Interviewer: What is the target, and where is its site?

Designer: It is a bacterial GCN5-like N-acetyltransferase, possibly one domain of it. The site is a strand flanked by helices and loops. All structures and outcomes here are computed predictions, not measurements.

Interviewer: The target sequence is: MPDMLVKLYDLPDNGALLERLRGEGITVKRAMTGDKQAIVDFVGHHFTDSWRNECETAFSPLPVHCYIAVKEGSVIGFACHDVVMKNFFGPTGVLDDYRGLGIGKALLLECLSAMRQNGYGYAIIGWVEDALPFYEKCVGAIAIPDSFPGVFRDMIKLG

The starting nanobody is: QVQLVETGGGLVQAGGSLRLSCATSGFILSRYTAGWYRQAPGKERELVASIDPLGYTDYADSVKGRFTISRDNAKNTISLEMNSLKPDDTAVYYCNIFSGRQALFGNWGQGTQVTVSS

Numbering runs sequentially along each chain, without an antibody scheme. Residues are the binder's unless marked as the target's, and each mutant is compared with the parent sequence, the best design so far.

True or false: Arg31Asp, in CDR1, costs predicted binding.

Designer: True, predicted binding drops. Arg31 only grazes target Met1 and Glu129, and the mutant cannot be placed reliably. Aspartate may repel that glutamate.

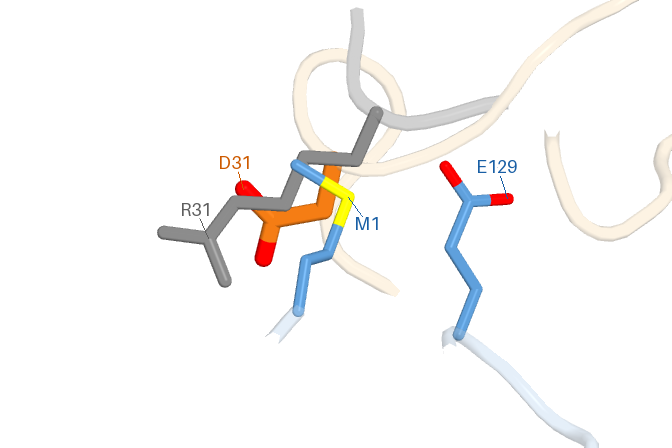
Arg31Asp beside target Met1 and Glu129, with the old side chain gray, the new orange and target residues blue. Each close-up shows one of several predicted models, with close polar atoms joined by dashes; only those that persist from model to model count as bonds in the text.

Interviewer: Characterise Pro53Leu in CDR2 with Gln102Trp in CDR3.

Designer: Impaired binding is predicted. Pro53 rests on target Trp127, and Gln102 on target Ala131 and Tyr135. The larger replacements may not fit, but no dependable pose confirms it.

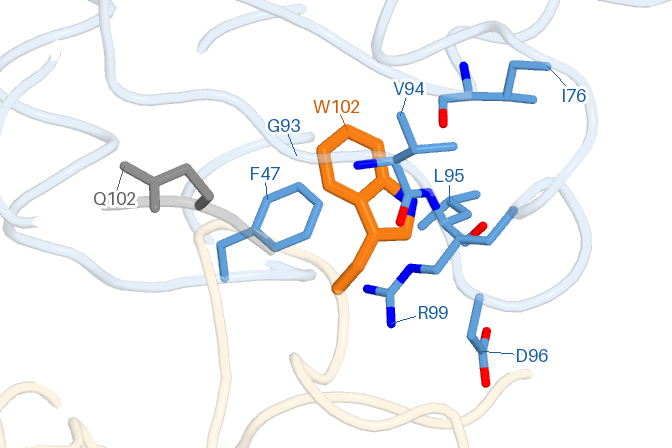
Gln102Trp, overlaid on the parent pose, near target Phe47, Val94 and Arg99.

Interviewer: Rank Pro53Trp plus Ala103Val against the parent sequence.

Designer: The parent is predicted to bind more strongly. Ala103, in CDR3, touches target Phe47 and Trp51 and pairs backbones with target Thr92 and Val94. Branched valine might disturb this, but the pose is uncertain and either edit could be responsible.

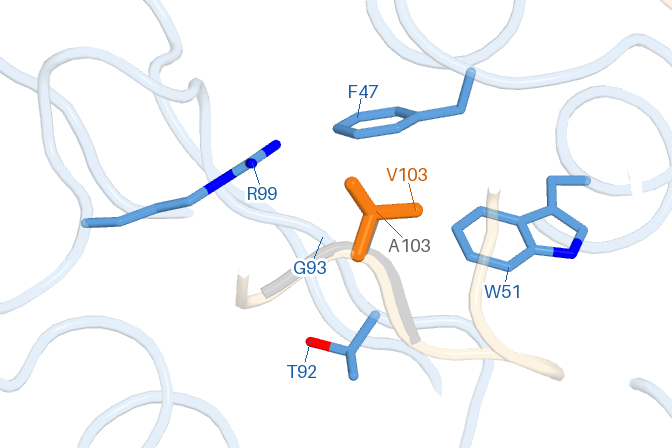
Ala103Val near target Phe47, Trp51 and Thr92.

Interviewer: Is Ser99Asn with Arg101Gly, both in CDR3, a predicted improvement?

Designer: No, a step backward, with no reliable pose. Ser99 makes little contact, but Arg101 forms a salt bridge with target Glu54 and lies against target Val84, Pro91, Trp127 and Phe152. Glycine has no side chain for either job.

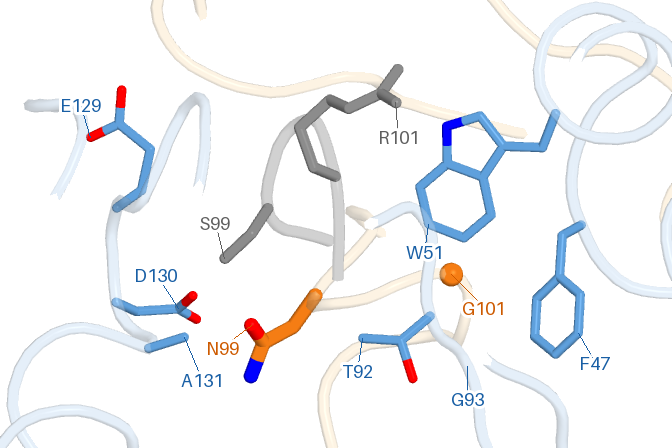
Ser99Asn and Arg101Gly, overlaid on the parent pose, near target Trp51, Thr92 and Asp130.

Interviewer: True or false: Ser99Gly with Phe105Ala weakens binding.

Designer: True, as modelled. Phe105, in CDR3, covers target Ala131, and its backbone bonds to target Arg99. Smaller residues may shed packing and loosen the loop, though the mutant's placement is unresolved.

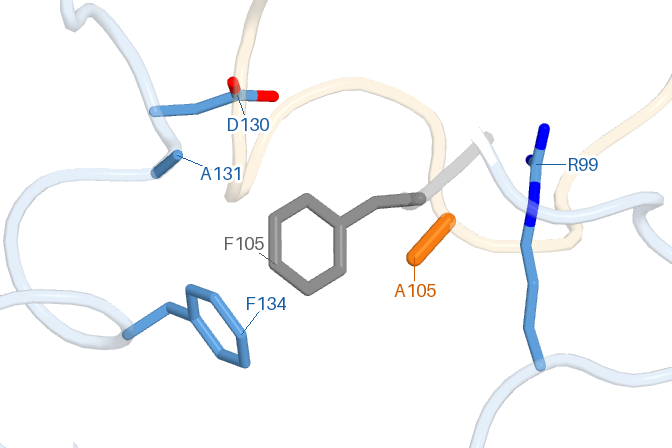
Phe105Ala, overlaid on the parent pose, near target Arg99, Ala131 and Phe134.

Interviewer: What is the outcome of Tyr32Arg with Asp58Leu?

Designer: Improved predicted binding, so both are carried forward. In CDR1, Tyr32 merely touches target Asp130, whereas arginine forms salt bridges with target Glu129 and Asp130. In CDR2, Leu58 gives up a hydrogen bond to target Ser50 but removes a negative charge beside target Asp49. Both plausibly suit these acidic patches, though neither is isolated.

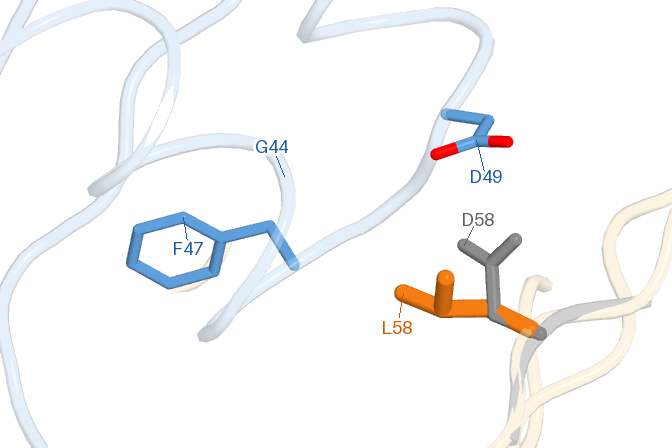
Asp58Leu, with the old binder overlaid on the new pose, near target Gly44, Phe47 and Asp49.

Interviewer: Which binds more strongly, Ala103Arg or the parent sequence?

Designer: The mutant is predicted to be far stronger and becomes the parent. Arginine keeps alanine's strand pairing and aromatic neighbours and adds a salt bridge to target Asp96, which apparently outweighs the like charge of nearby target Arg99.

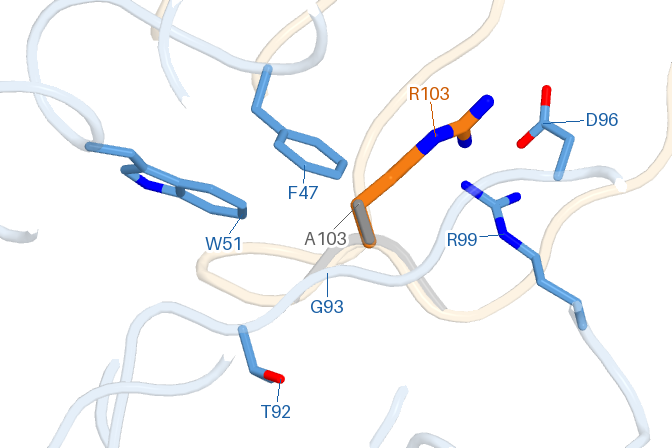
Ala103Arg near target Phe47, Trp51, Asp96 and Arg99.

Interviewer: Is Thr33Asn, in CDR1, predicted to improve on that?

Designer: No, a large step backward. Either residue touches target Thr48, but Ser99 loses hydrogen bonds to the backbone of target Val128 and Asp130, suggesting an indirect cost.

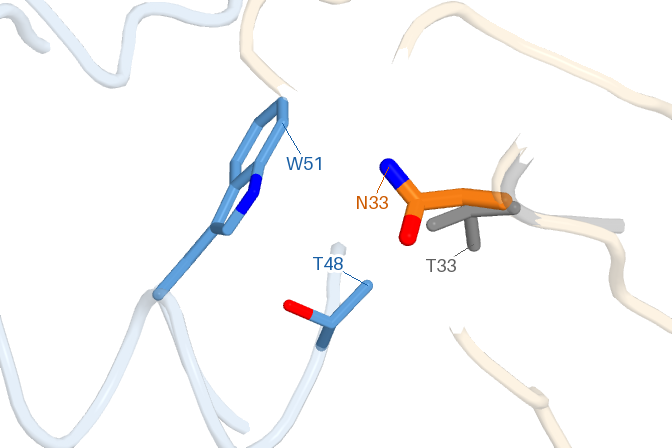
Thr33Asn near target Thr48 and Trp51.

Interviewer: True or false: combining Gly100Pro, Arg101Tyr and Arg103Ala in CDR3 costs binding.

Designer: True, much predicted binding is lost. Proline adds contact with target Trp127, but the salt bridges to target Glu54 and Asp96 disappear. The edits' separate shares are unclear.

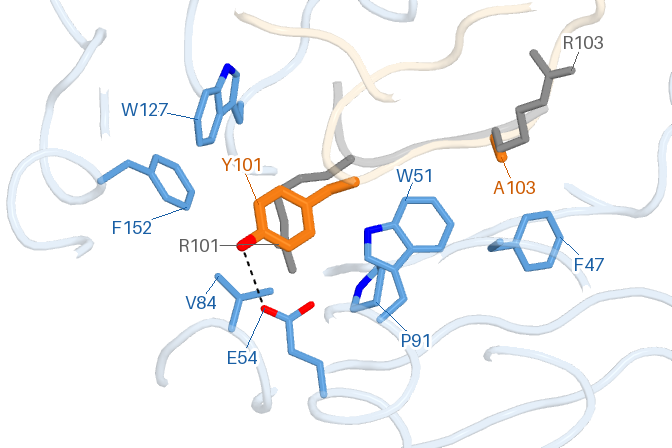
Arg101Tyr and Arg103Ala near target Phe47, Trp51, Glu54 and Trp127.

Interviewer: Characterise Gly100Pro alone.

Designer: Greatly impaired predicted binding. Glycine hardly engages the target, while proline meets target Trp127 and Glu129 and accepts a backbone hydrogen bond from target Trp51. However, Arg31 loses its bond to target Trp127, and Thr33 leaves target Thr48. The rigid ring may shift its neighbours in this parent.

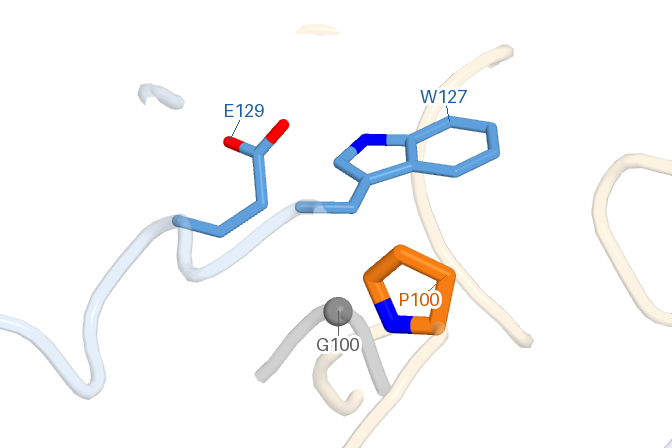
Gly100Pro near target Trp127 and Glu129.

Interviewer: Rank Gly100Pro plus Arg101Tyr against the parent sequence.

Designer: The parent is far stronger in the prediction. Proline again reaches target Trp127, Thr33 again leaves target Thr48, and the salt bridge to target Glu54 goes. Keeping Arg103 does not rescue the pair.

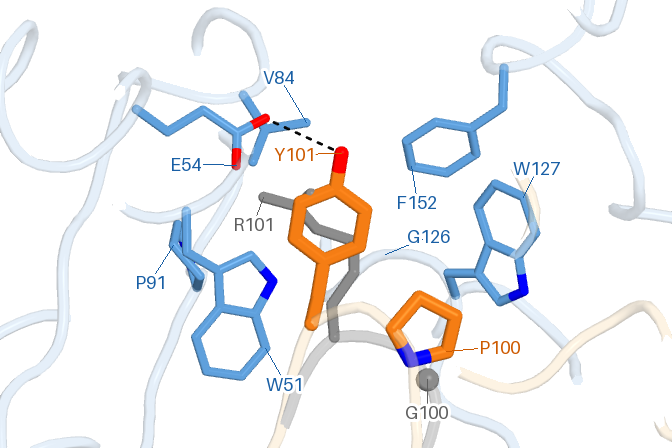
Gly100Pro and Arg101Tyr near target Trp51, Glu54 and Trp127.

Interviewer: Are Arg101Val, Gln102Ile and Phe105Gln together an expected improvement?

Designer: No, a large setback, without a trustworthy pose. The edits remove the charge facing target Glu54, the amide bonding to target Tyr135 and the ring against target Phe134. Any of these could matter.

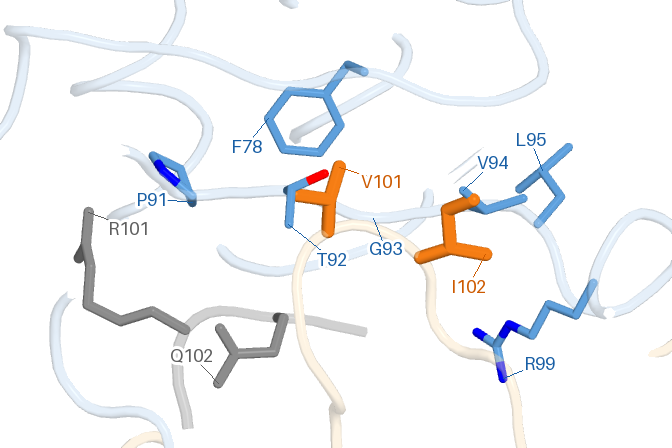
Arg101Val and Gln102Ile, overlaid on the parent pose, near target Pro91, Thr92 and Val94.

Interviewer: True or false: Arg101Tyr alone sacrifices binding.

Designer: True, predicted binding falls. Tyrosine preserves the hydrophobic contacts and backbone pairing, but offers target Glu54 a hydrogen bond in place of a salt bridge. That suggests the charge itself matters.

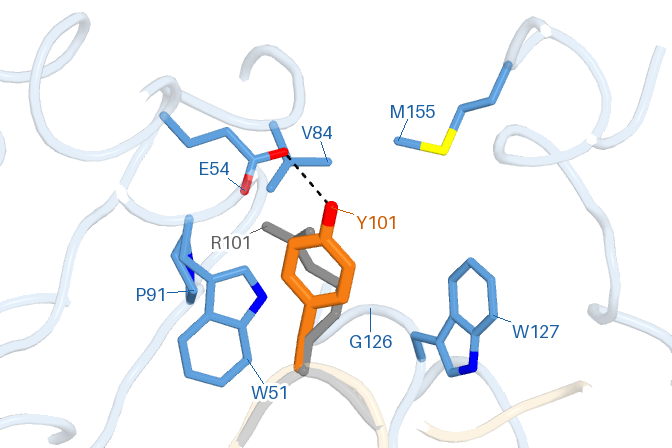
Arg101Tyr near target Glu54, Val84, Pro91 and Trp127.

Interviewer: How does Arg31Ser with Gly106Arg fare?

Designer: Modelled binding is greatly impaired, and no clear pose emerges. In this parent, Arg31 lies against target Glu129 and Phe148, which serine may not reach. Gly106, in CDR3, skims target Arg99, where arginine could bring crowding and repulsion.

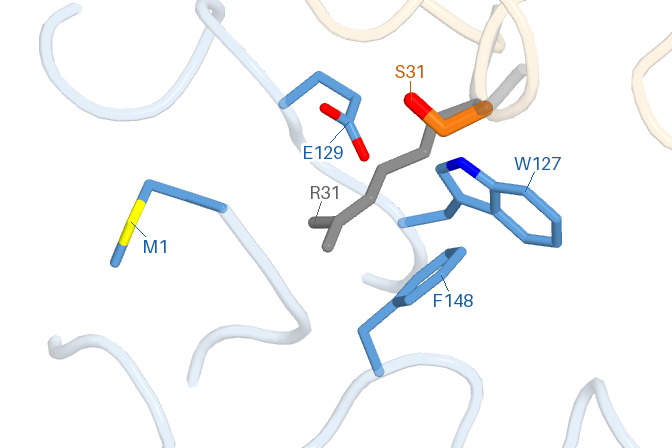
Arg31Ser, overlaid on the parent pose, near target Trp127, Glu129 and Phe148.

Interviewer: Rank the combination of Thr33Asn, Gly100Pro and Arg103Ala against the parent sequence.

Designer: The mutant is predicted to be stronger, and all three edits are carried forward. Asn33 keeps contact with target Thr48, Pro100 engages target Trp51 and Trp127, and Ala103 retains strand pairing without the salt bridge. Framework Tyr37 gains a hydrogen bond to the backbone of target His46.

Yet the first two edits each do badly alone, and the third undoes a large gain. Perhaps together they let the binder settle differently; the contacts do not fully explain it.

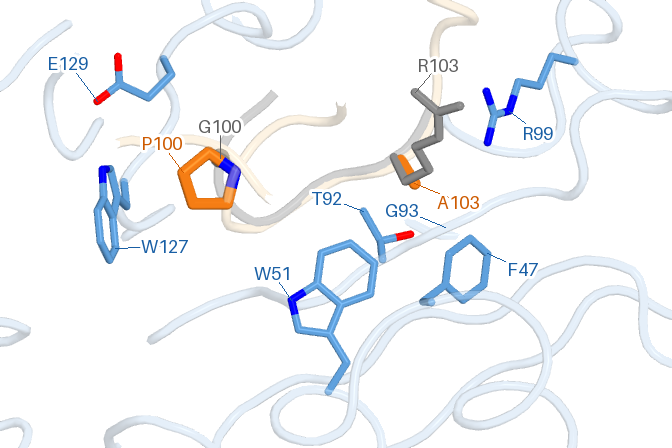
Arg103Ala and Gly100Pro near target Phe47, Trp51, Thr92 and Trp127.

Interviewer: Is Ser99Asp a predicted improvement?

Designer: No, roughly equal, so serine stays. Serine hydrogen-bonds to target Asp130, while aspartate bonds to the backbone of target Glu129, Asp130 and Ala131. Repulsion from target Asp130 may cancel that gain.

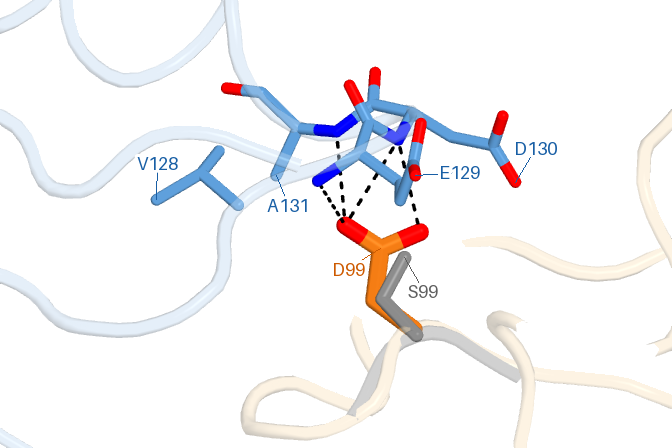
Ser99Asp near target Glu129, Asp130 and Ala131.

Interviewer: True or false: Leu58Gln, Gln102Trp and Leu104Tyr together reduce binding.

Designer: True, a loss is predicted. Gln58 gains a bond to the backbone of target Gly44, but Trp102 forfeits hydrogen bonds to target Val128 and Tyr135. Leu104, in CDR3, nestles against the target's strand and its Phe134, whereas tyrosine meets target Arg99 instead. Ala103 also loses its pairing with target Val94, so the added bulk may lift the loop.

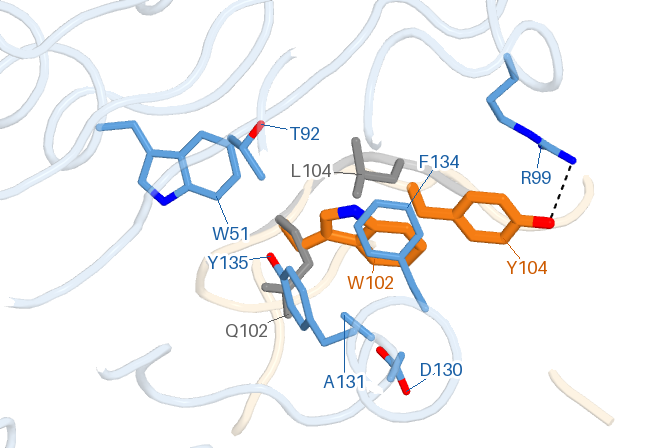
Gln102Trp and Leu104Tyr near target Thr92, Arg99, Phe134 and Tyr135.

Interviewer: Characterise Phe105Ile.

Designer: Predicted binding is essentially unchanged, and phenylalanine stays. Its ring rests on target Ala131 and Phe134, while isoleucine only brushes the surface. New hydrogen bonds from Ser99 and Gln102 to the target's backbone may compensate.

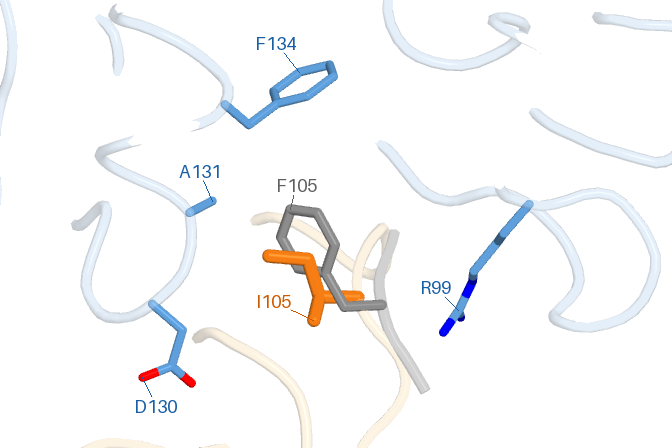
Phe105Ile near target Arg99, Ala131 and Phe134.

Interviewer: Which design is best overall?

Designer: The one carrying Tyr32Arg, Thr33Asn, Asp58Leu and Gly100Pro. It has a confidently modelled interface and is predicted to bind far better than the start.

Its sequence is: QVQLVETGGGLVQAGGSLRLSCATSGFILSRRNAGWYRQAPGKERELVASIDPLGYTLYADSVKGRFTISRDNAKNTISLEMNSLKPDDTAVYYCNIFSPRQALFGNWGQGTQVTVSS

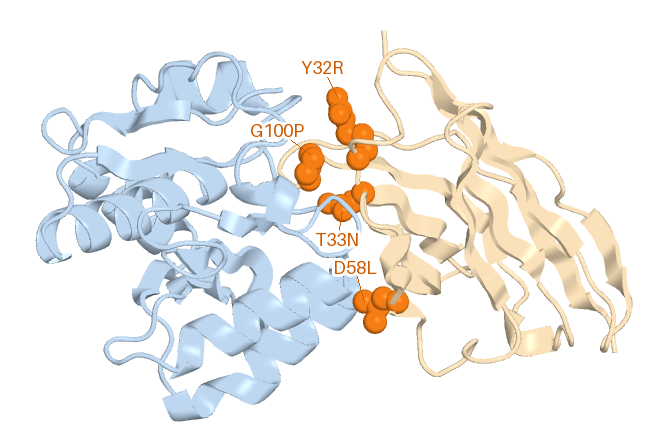
The whole final complex, with the target pale blue, the binder pale orange and side chains that differ from the start as orange spheres.

Interviewer: What does this target want from a binder?

Designer: The predictions favor a CDR3 whose backbone pairs with target Thr92 and Val94. Along it, they favor arginine at 101 for target Glu54, a hydrogen-bonding glutamine at 102 and leucine at 104, although the last two are only ever changed alongside other edits. Outside CDR3, they favor arginines at 31 and 32, facing target Glu129 and Asp130, with leucine at 58.

Positions 33, 100 and 103 appear coupled: arginine at 103 works with Thr33 and Gly100, but Asn33, Pro100 and Ala103 do better as a set. Positions 99 and 105 tolerate some change. The predictions disfavor aspartate at 31, replacing Arg101, combinations with bulky aromatics at 102 and 104, and introducing Asn33 or Pro100 alone.